# Reshaping an antibody interface against a Bradyrhizobium histidine kinase

The starting design is an antibody Fv modelled against a histidine kinase from Bradyrhizobium, possibly a single domain of it.

Target: MNINPASRIIAELRPKYEIKIDLDERCFLFPAGKSVSQLLLLSDGHTILIDAVYPFNQARTPPRLAALDLDDAREFGRRLVEAVHTARTQLVGTNGIRISINVIANGYHLQFGDMNAATELFLGTGCIWRVCQGLLRIVDLIAPIESN

Starting design: VH: EVQLQESGPSLVKPSQTLSLTCSVTGDSDSSGVMSWIRKFPGNKLEYMGYILSDRDIFYHPSLKSRISITRDTSKNQHYLQLSSVTTEDTATYYCANFLETYWGEGTLVTVSA VL: DIVLTQSPATLSVTPGDSVSLSCRASQSINNKVHWYQQKSHESPRLLIKYASQSVSGIPSRFSGSGSGTDFTLSINSVETEDFGMYFCQQFSVNPITFGGGTKLEIK

Structure prediction before any mutation:
């Protein structure tokens, strides 16, 4: 049986919002080191799903990285910025998922979930800013702050 | 499961260029990131460099003038070239994936006249 | 370059003993340390990630601790299959470096 965390969560959402974050070849999932061409952010207005997308014509669907509420998505964006500024590991999440953002010699290594079963994503330096931008965009779509 | 296999000559003469290939098999999810590490006689390990993309390659400073790490992602192959070798380059050469979760079997390269 | 100093260079033990292997960094590297085992005629095998994180498929007798500059690999009740070389690796800053290794051998 091919159990994909994204499959369990998708059954519970009817997406209203979608943001595609384009990545380059310096962003990949582990342990296989497979390049990730995009992150797909999907939301019903309450939960934000973060899915990886492999380059064109891949037969296998990568696992879902995270399902965040709005507060955790804001914190994730904030912690990505903090990781760049301080070069220190950051932690995100209090409500069912944990994300560690590890600063290493050649970029950022993110671990989503339990350490034994974590899905791991490497972000090259340039990719991390694209992820920050995408998170800000979908949060603003869902709950704009002082939009006028 | 990812499998890594180094290949190339086991004997190279001083001043020549050492050329090795790392082939990735067993899991189609493997892609374009790879590290090269060598182990000298006496069990000293040296991290030679890594490739994240064609534009994002790191070389150990002591090797920077002599080393080239490249890849062909369509063939699932990575390449190491080390020019102007001396007997001090005699070592077992390994390829490994990023964060060195999987290592190749290693290939002994002897540099001698 | 960050120098990792492993001690002792050789550790002679009897199966069943519990041992600790040291890795000391020349400057703080937070928790950016991996531990590897290399048995004779084999490739290195990852034992511990990020100083203390377990790795799937590694026996629970292996554990890691430490942060900053001082790191320890612990093997609780050494088995005959555990003899070989043990290396620490830092990946906090380039160049990525390894310690000189500790040889675990039968007494």
């Amino acid at each position: 049986m091919n159990i994909n965390p994204a499959s369990r969560i998708i059954a519970e959402l009817r997406p209203k919002y979608e943001i595609k974050i384009d990545l380059d070849e310096r962003c990949f999932l582990f342990p296989a080191g497979k390049s990730v061409s995009q992150l797909l952010l999907l939301s019903d207005g309450h939960t934000i799903l973060i899915d990886a997308v492999y380059p064109f014509n891949q037969a296998r669907t990568p696992p879902r990285l995270a399902a965040l509420d709005l507060d955790d998505a804001r914190e994730f964006g904030r912690r990505l910025v903090e990781a760049v500024h301080t070069a220190r590991t950051q932690l995100v999440g209090t409500n069912g998922i944990r994300i560690s953002i590890n600063v290493i010699a050649n970029g950022y290594h993110l671990q989503f979930g339990d350490m034994n079963a974590a899905t791991e994503l490497f972000l090259g330096t340039g990719c991390i800013w694209r992820v920050c931008q995408g998170l800000l965009r979908i949060v603003d779509l869902i709950a704009p702050i002082e939009s006028n | 499961e990812v499998q890594l296999q180094e290949s190339g000559p086991s004997l190279v003469k001083p001043s020549q260029t050492l050329s090795l290939t790392c082939s990735v098999t067993g899991d189609s999810d493997s892609s374009g990131v790879m590290s090269w590490i060598r182990k000298f006689p006496g069990n000293k390990l040296e991290y030679m460099g890594y490739i994240l993309s064609d534009r994002d390659i790191f070389y150990h400073p002591s090797l920077k003038s002599r080393i080239s790490i490249t890849r062909d992602t369509s063939k699932n192959q990575h390449y190491l070239q080390l020019s102007s070798v001396t007997t001090e380059d005699t070592a077992t050469y390994y390829c490994a994936n990023f964060l060195e979760t999987y290592w190749g079997e290693g290939t002994l390269v002897t540099v001698s006249a | 370059d960050i120098v990792l100093t492993q001690s002792p260079a050789t550790l002679s033990v009897t199966p069943g003993d519990s041992v600790s292997l040291s890795c000391r960094a020349s400057q703080s590297i937070n928790n950016k340390v991996h531990w590897y085992q290399q048995k004779s005629h084999e490739s290195p095998r990852l034992l511990i990630k990020y100083a203390s994180q377990s790795v799937s498929g590694i026996p629970s007798r292996f554990s890691g601790s430490g942060s900053g500059t001082d790191f320890t690999l612990s093997i609780n009740s050494v088995e005959t299959e555990d003899f070989g070389m043990y290396f620490c690796q830092q990946f906090s800053v380039n160049p990525i470096t390894f310690g000189g290794g500790t040889k675990l051998e039968i007494k």

Numbering runs sequentially along each chain. The heavy chain covers target F28, F30 and F122 and forms salt bridges with target R26 and R60. The light chain lies across target N102 to A105 and reaches target H109 and Q111. All structures and binding effects here are computed by a model rather than measured. Each candidate mutates the template, meaning the best design so far, and is compared with it.

## Around target F30 and V103

The first candidate changes F to L at heavy position 98, in CDR-H3, where the ring contacts target F28, F30, I104, N106 and F122. This mutation is predicted to favor binding and enters the template. Leucine keeps only the contacts with F30 and F122, and light K32 loses its packing against target I104. The smaller side chain may fit more comfortably among the target's rings.

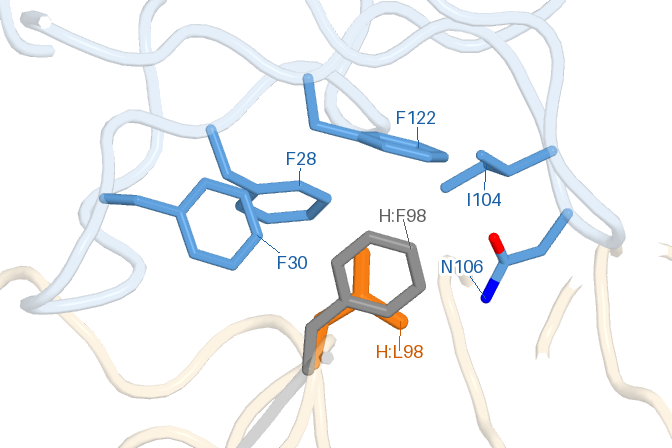
F to L at heavy position 98, with the old side chain gray, the new one orange, and target F28, F30, I104, N106 and F122 blue. Throughout, dashed lines are the polar contacts of just the one model drawn; the description keeps to bonds found in a majority of the models.

Next comes K to N at light position 32, in CDR-L1, where lysine rests against target V103 and hydrogen-bonds to its backbone. The binder ends up binding better in the model, and the mutation is kept. Asparagine retains the hydrogen bond without the packing, while heavy L99 gains contact with target I104. A short, neutral side chain may make this bond at less cost than a flexible, charged one.

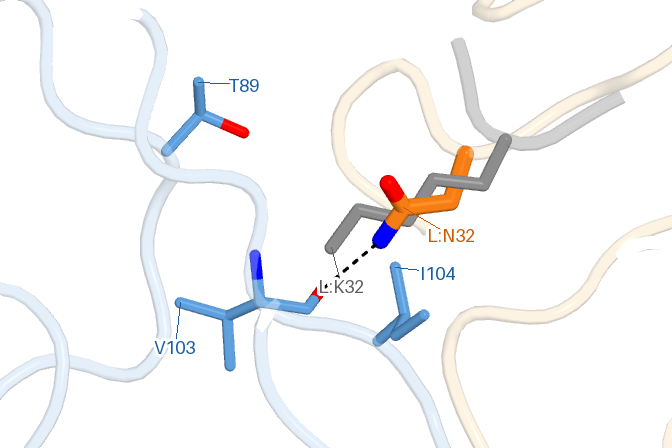
K to N at light position 32, beside target T89, V103 and I104.

## The target loops at A105 and R26

The mutation N to F at light position 94 replaces a CDR-L3 residue that only grazes target A105. Introduced into the template, it produces a predicted loss in binding and is dropped. The ring merely brushes target A105 and N106, although heavy Y50 and F58 gain contacts with N106. A large hydrophobic group may be left poorly buried here.

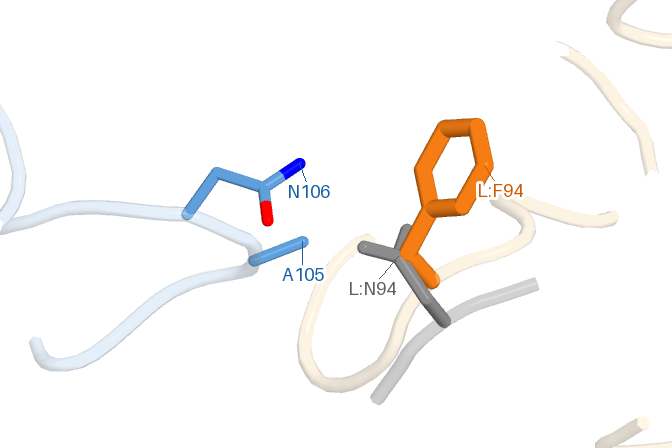
N to F at light position 94, beside target A105 and N106.

Another candidate pairs L to Q at heavy position 99 with F to Y at light position 91. The CDR-H3 leucine touches target F30, I104 and H109, while the CDR-L3 phenylalanine touches target I104 and shares a backbone hydrogen bond with A105. Together the mutations are predicted to disfavor binding, and neither is kept. Glutamine loses the I104 contact, while tyrosine adds a hydrogen bond to target N106. Polar groups may be costly on this largely hydrophobic surface, but the two effects cannot be separated.

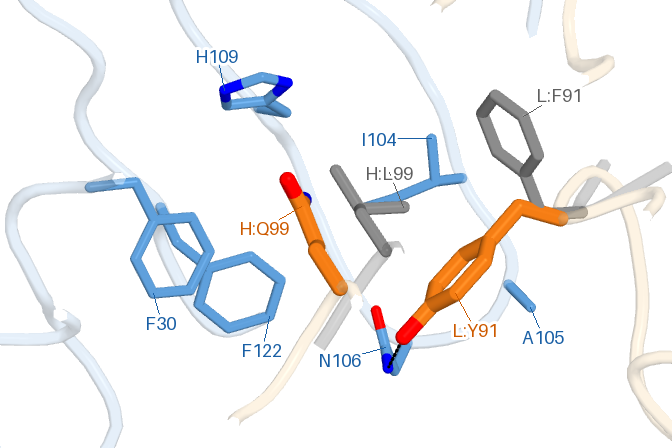
L to Q at heavy position 99 and F to Y at light position 91, with target F30, I104, A105, N106, H109 and F122.

D to T at heavy position 56 comes with I to V at light position 96. The CDR-H2 aspartate lies against target R26 in a salt bridge, and the CDR-L3 isoleucine contacts target A105. The binder ends up with far worse predicted binding, so the template stands. The model cannot place this candidate reliably, leaving its contacts unknown. Removing the charge opposite R26 is a plausible cause, though trimming the isoleucine may contribute.

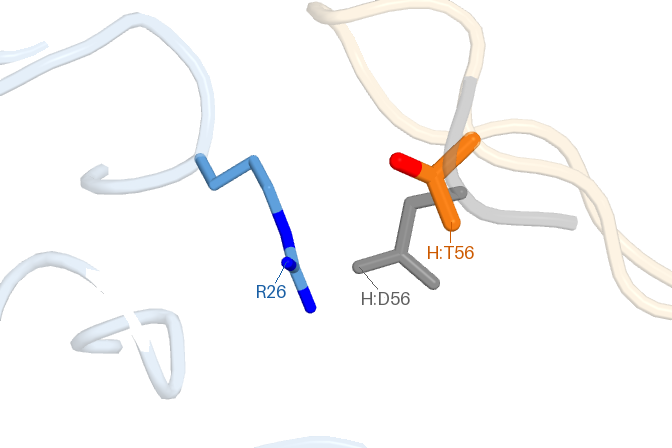
D to T at heavy position 56, beside target R26.

N to L at light position 94 again replaces the asparagine that skims target A105. It produces a large loss in computed binding and is discarded. Leucine settles against A105, but light S92 loses its backbone hydrogen bond to that residue, and heavy L98 and L99 lose target F122 and I104, respectively. Both replacements at this position suggest that it suits a small polar residue better than a hydrophobic one.

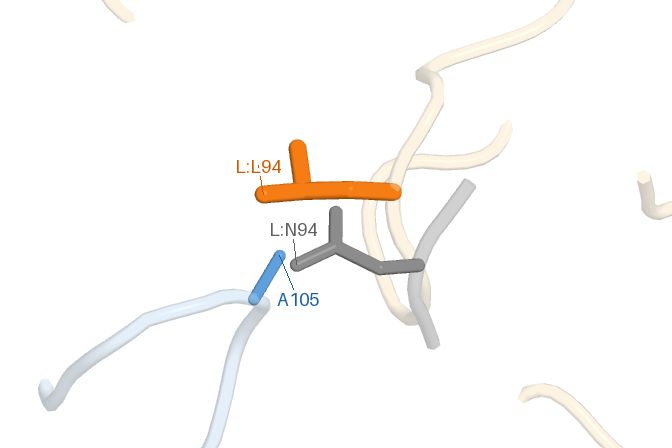
N to L at light position 94, beside target A105.

## Target K34 and the surfaces at F28 and I104

D to E at heavy position 29 lengthens a CDR-H1 residue that forms salt bridges with target K34 and R60. Its predicted influence on binding is neutral, and the template keeps aspartate. Glutamate preserves both bridges and adds packing against K34, so either length seems able to reach these flexible partners.

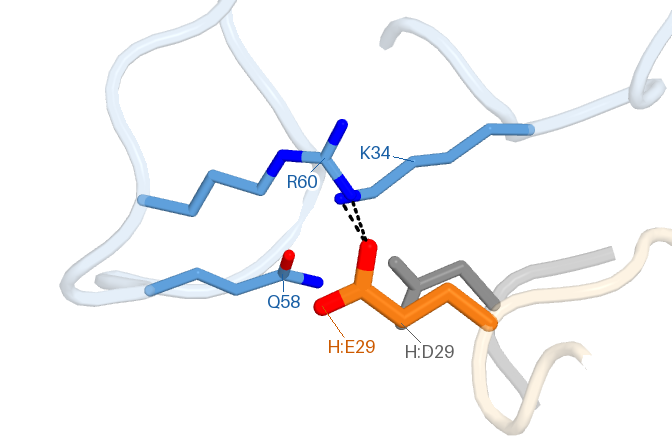
D to E at heavy position 29, with target K34, Q58 and R60.

The next candidate combines V to P at heavy position 33 with F to L at light position 91. The CDR-H1 valine touches target F28, and the phenylalanine meets target I104 and the A105 backbone. The binder is predicted to bind better, and both mutations join the template. Proline reaches target F30 as well as F28, and leucine preserves the phenylalanine's contacts. Heavy T101 gains target P31, while heavy L99 loses target I104 and light Y50 loses target Q111. Compact nonpolar residues may fit better, though neither mutation can be credited alone.

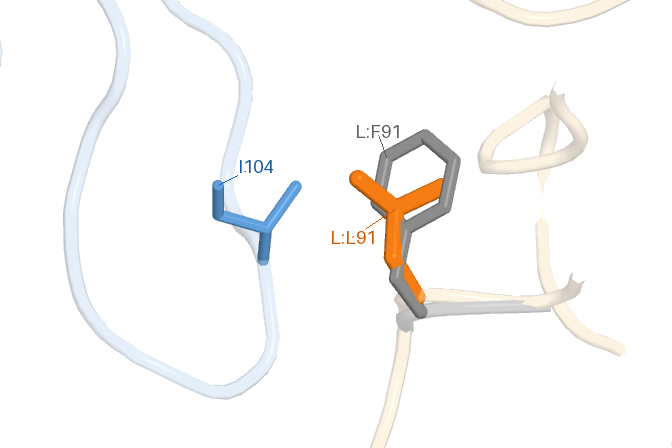
F to L at light position 91, beside target I104.

N to S at light position 31 accompanies Y to N at light position 50. The CDR-L1 asparagine hydrogen-bonds to target T89, while the CDR-L2 tyrosine covers target N102, I104 and H109 and hydrogen-bonds to H109. The pair produces a modelled loss in binding and is set aside. Serine makes no lasting contact, and light N50 offers only a hydrogen bond to target Q111. Losing the ring's broad packing is a likely cause, although that mutation is not tested alone.

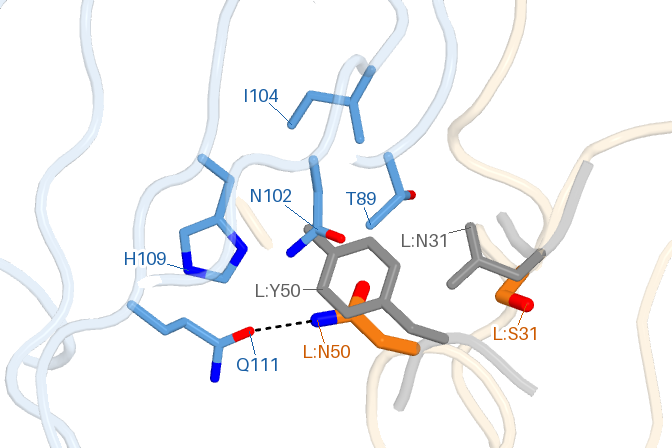
Y to N at light position 50 and N to S at light position 31, with target T89, N102, I104, H109 and Q111.

## From target R26 to K34

T to S at heavy position 101 is paired with V to K at light position 93. The CDR-H3 threonine rests on target P31, and the CDR-L3 valine hardly reaches target A105. The expected effect on binding is neutral, so the template is unchanged. Serine and lysine only brush those same partners, suggesting that both positions are peripheral.

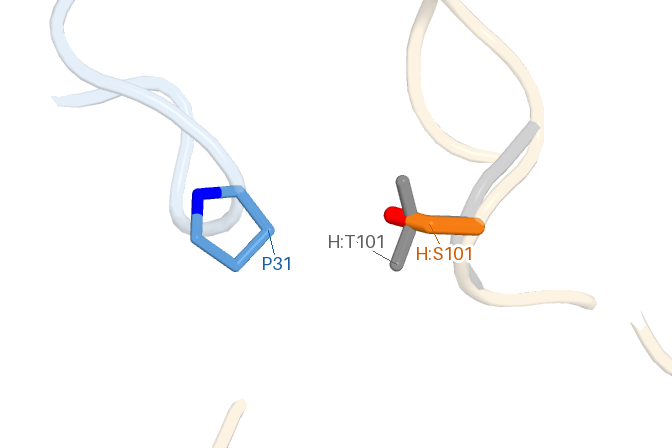
T to S at heavy position 101, beside target P31.

D to Q at heavy position 29 removes the charge from a residue that now lies against target K34 in a salt bridge. The binder ends up binding about as well in the model, and aspartate stays. Glutamine keeps the packing without the bridge, and the bridge from heavy D27 to target R60 also disappears. These charge pairs seem to add little, perhaps because water competes for them.

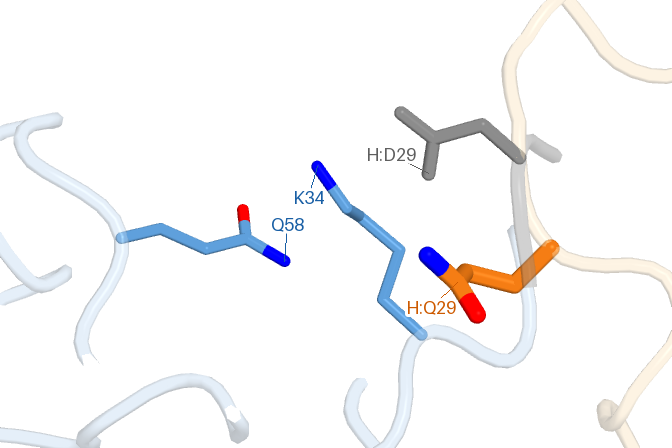
D to Q at heavy position 29, with target K34 and Q58.

L to G at heavy position 52 removes a CDR-H2 side chain that contacts target R26 and F122. This produces a loss in predicted binding, and leucine is retained. Glycine only grazes target F28, and heavy P33, S53 and D56 lose packing against target F30, E25 and R26, respectively. Despite new contacts elsewhere, the loop probably needs leucine's bulk to fill space and support its neighbors.

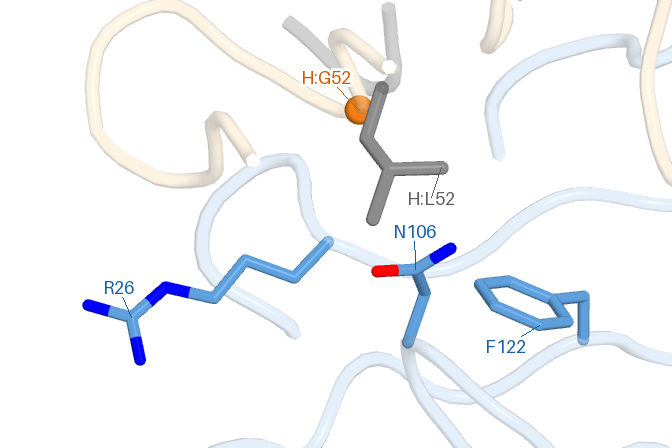
L to G at heavy position 52, with target R26, N106 and F122.

N to F at heavy position 97 replaces a CDR-H3 residue that hydrogen-bonds to the backbone of target P31. The mutation has a neutral influence on computed binding and is not adopted. The ring leans on target G33, while heavy L98 trades target N106 and F122 for P31 and G33. The gains may roughly offset the losses.

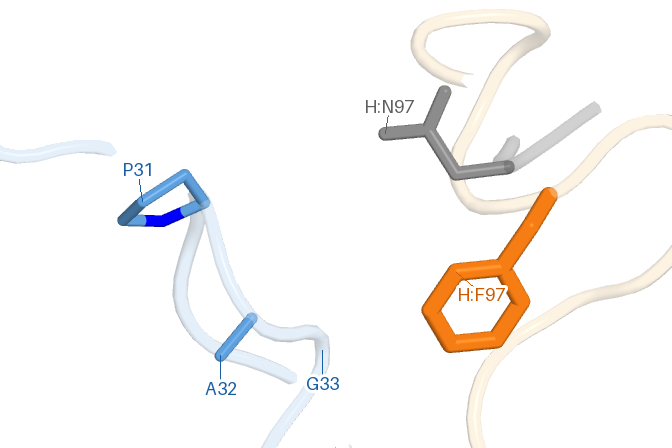
N to F at heavy position 97, with target P31, A32 and G33.

## The target loop at T89

N to Q at light position 31 extends the side chain that hydrogen-bonds to target T89. Predicted binding ends up about where it was, and the template stands. Glutamine loses the bond and scarcely meets T89, suggesting that this bond contributes little.

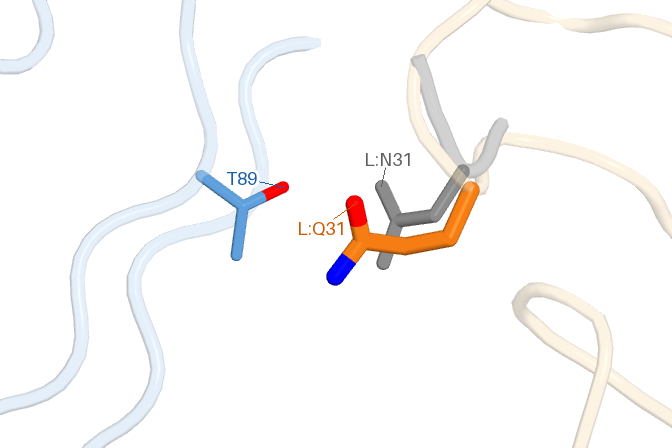
N to Q at light position 31, beside target T89.

S to A at heavy position 30 comes with N to V at light position 31. The CDR-H1 serine has no stable target partner, while the asparagine bonds to target T89. The pair produces no net change in predicted binding and is not kept. Alanine also finds no steady partner, valine just brushes T89, and heavy L52 gains contact with target N106. The T89 bond again looks dispensable.

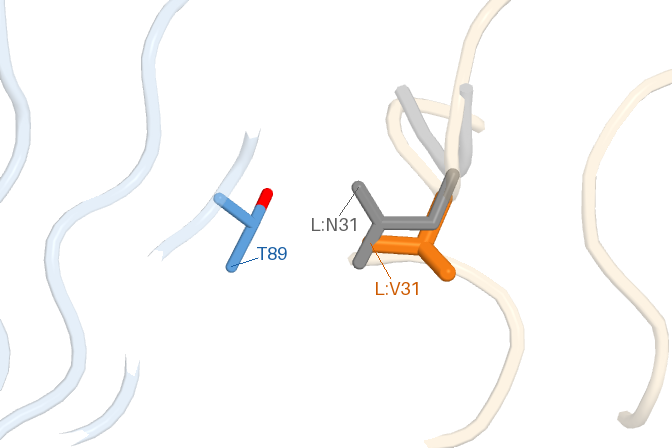
N to V at light position 31, beside target T89.

## The whole interface

The best design carries V to P at heavy position 33, F to L at heavy position 98, K to N at light position 32 and F to L at light position 91. It is predicted to bind far better than the starting design, with a confidently modelled interface.

Final design: VH: EVQLQESGPSLVKPSQTLSLTCSVTGDSDSSGPMSWIRKFPGNKLEYMGYILSDRDIFYHPSLKSRISITRDTSKNQHYLQLSSVTTEDTATYYCANLLETYWGEGTLVTVSA VL: DIVLTQSPATLSVTPGDSVSLSCRASQSINNNVHWYQQKSHESPRLLIKYASQSVSGIPSRFSGSGSGTDFTLSINSVETEDFGMYFCQQLSVNPITFGGGTKLEIK

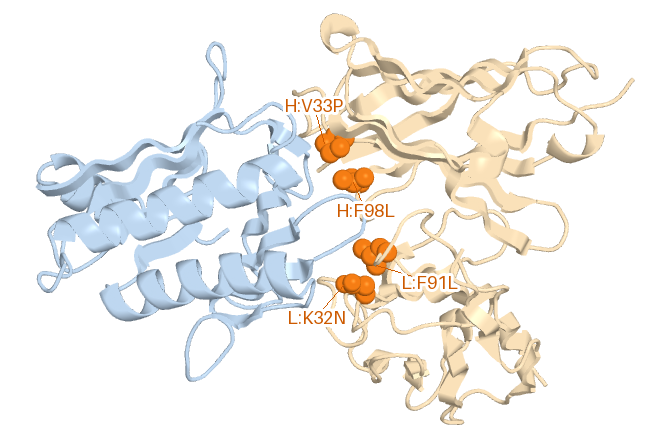
The final complex, with the target pale blue, the binder pale orange and the side chains that differ from the start as orange spheres.

The predictions favor compact nonpolar side chains against target F28, F30, I104 and F122: leucine at heavy positions 52 and 98, and heavy P33 together with light L91. They also favor asparagine at light position 32, facing the target V103 backbone, and at light position 94, near the backbone bonds to target A105. Paired mutations suggest, less firmly, keeping aromatic light Y50, hydrophobic heavy L99 and light I96, and acidic heavy D56 opposite target R26.

Heavy positions 29, 30, 97 and 101 and light positions 31 and 93 tolerate the mutations tried, without predicted gain. The changes to avoid are large hydrophobic residues at light position 94, glycine at heavy position 52 and, probably, added polarity against target I104.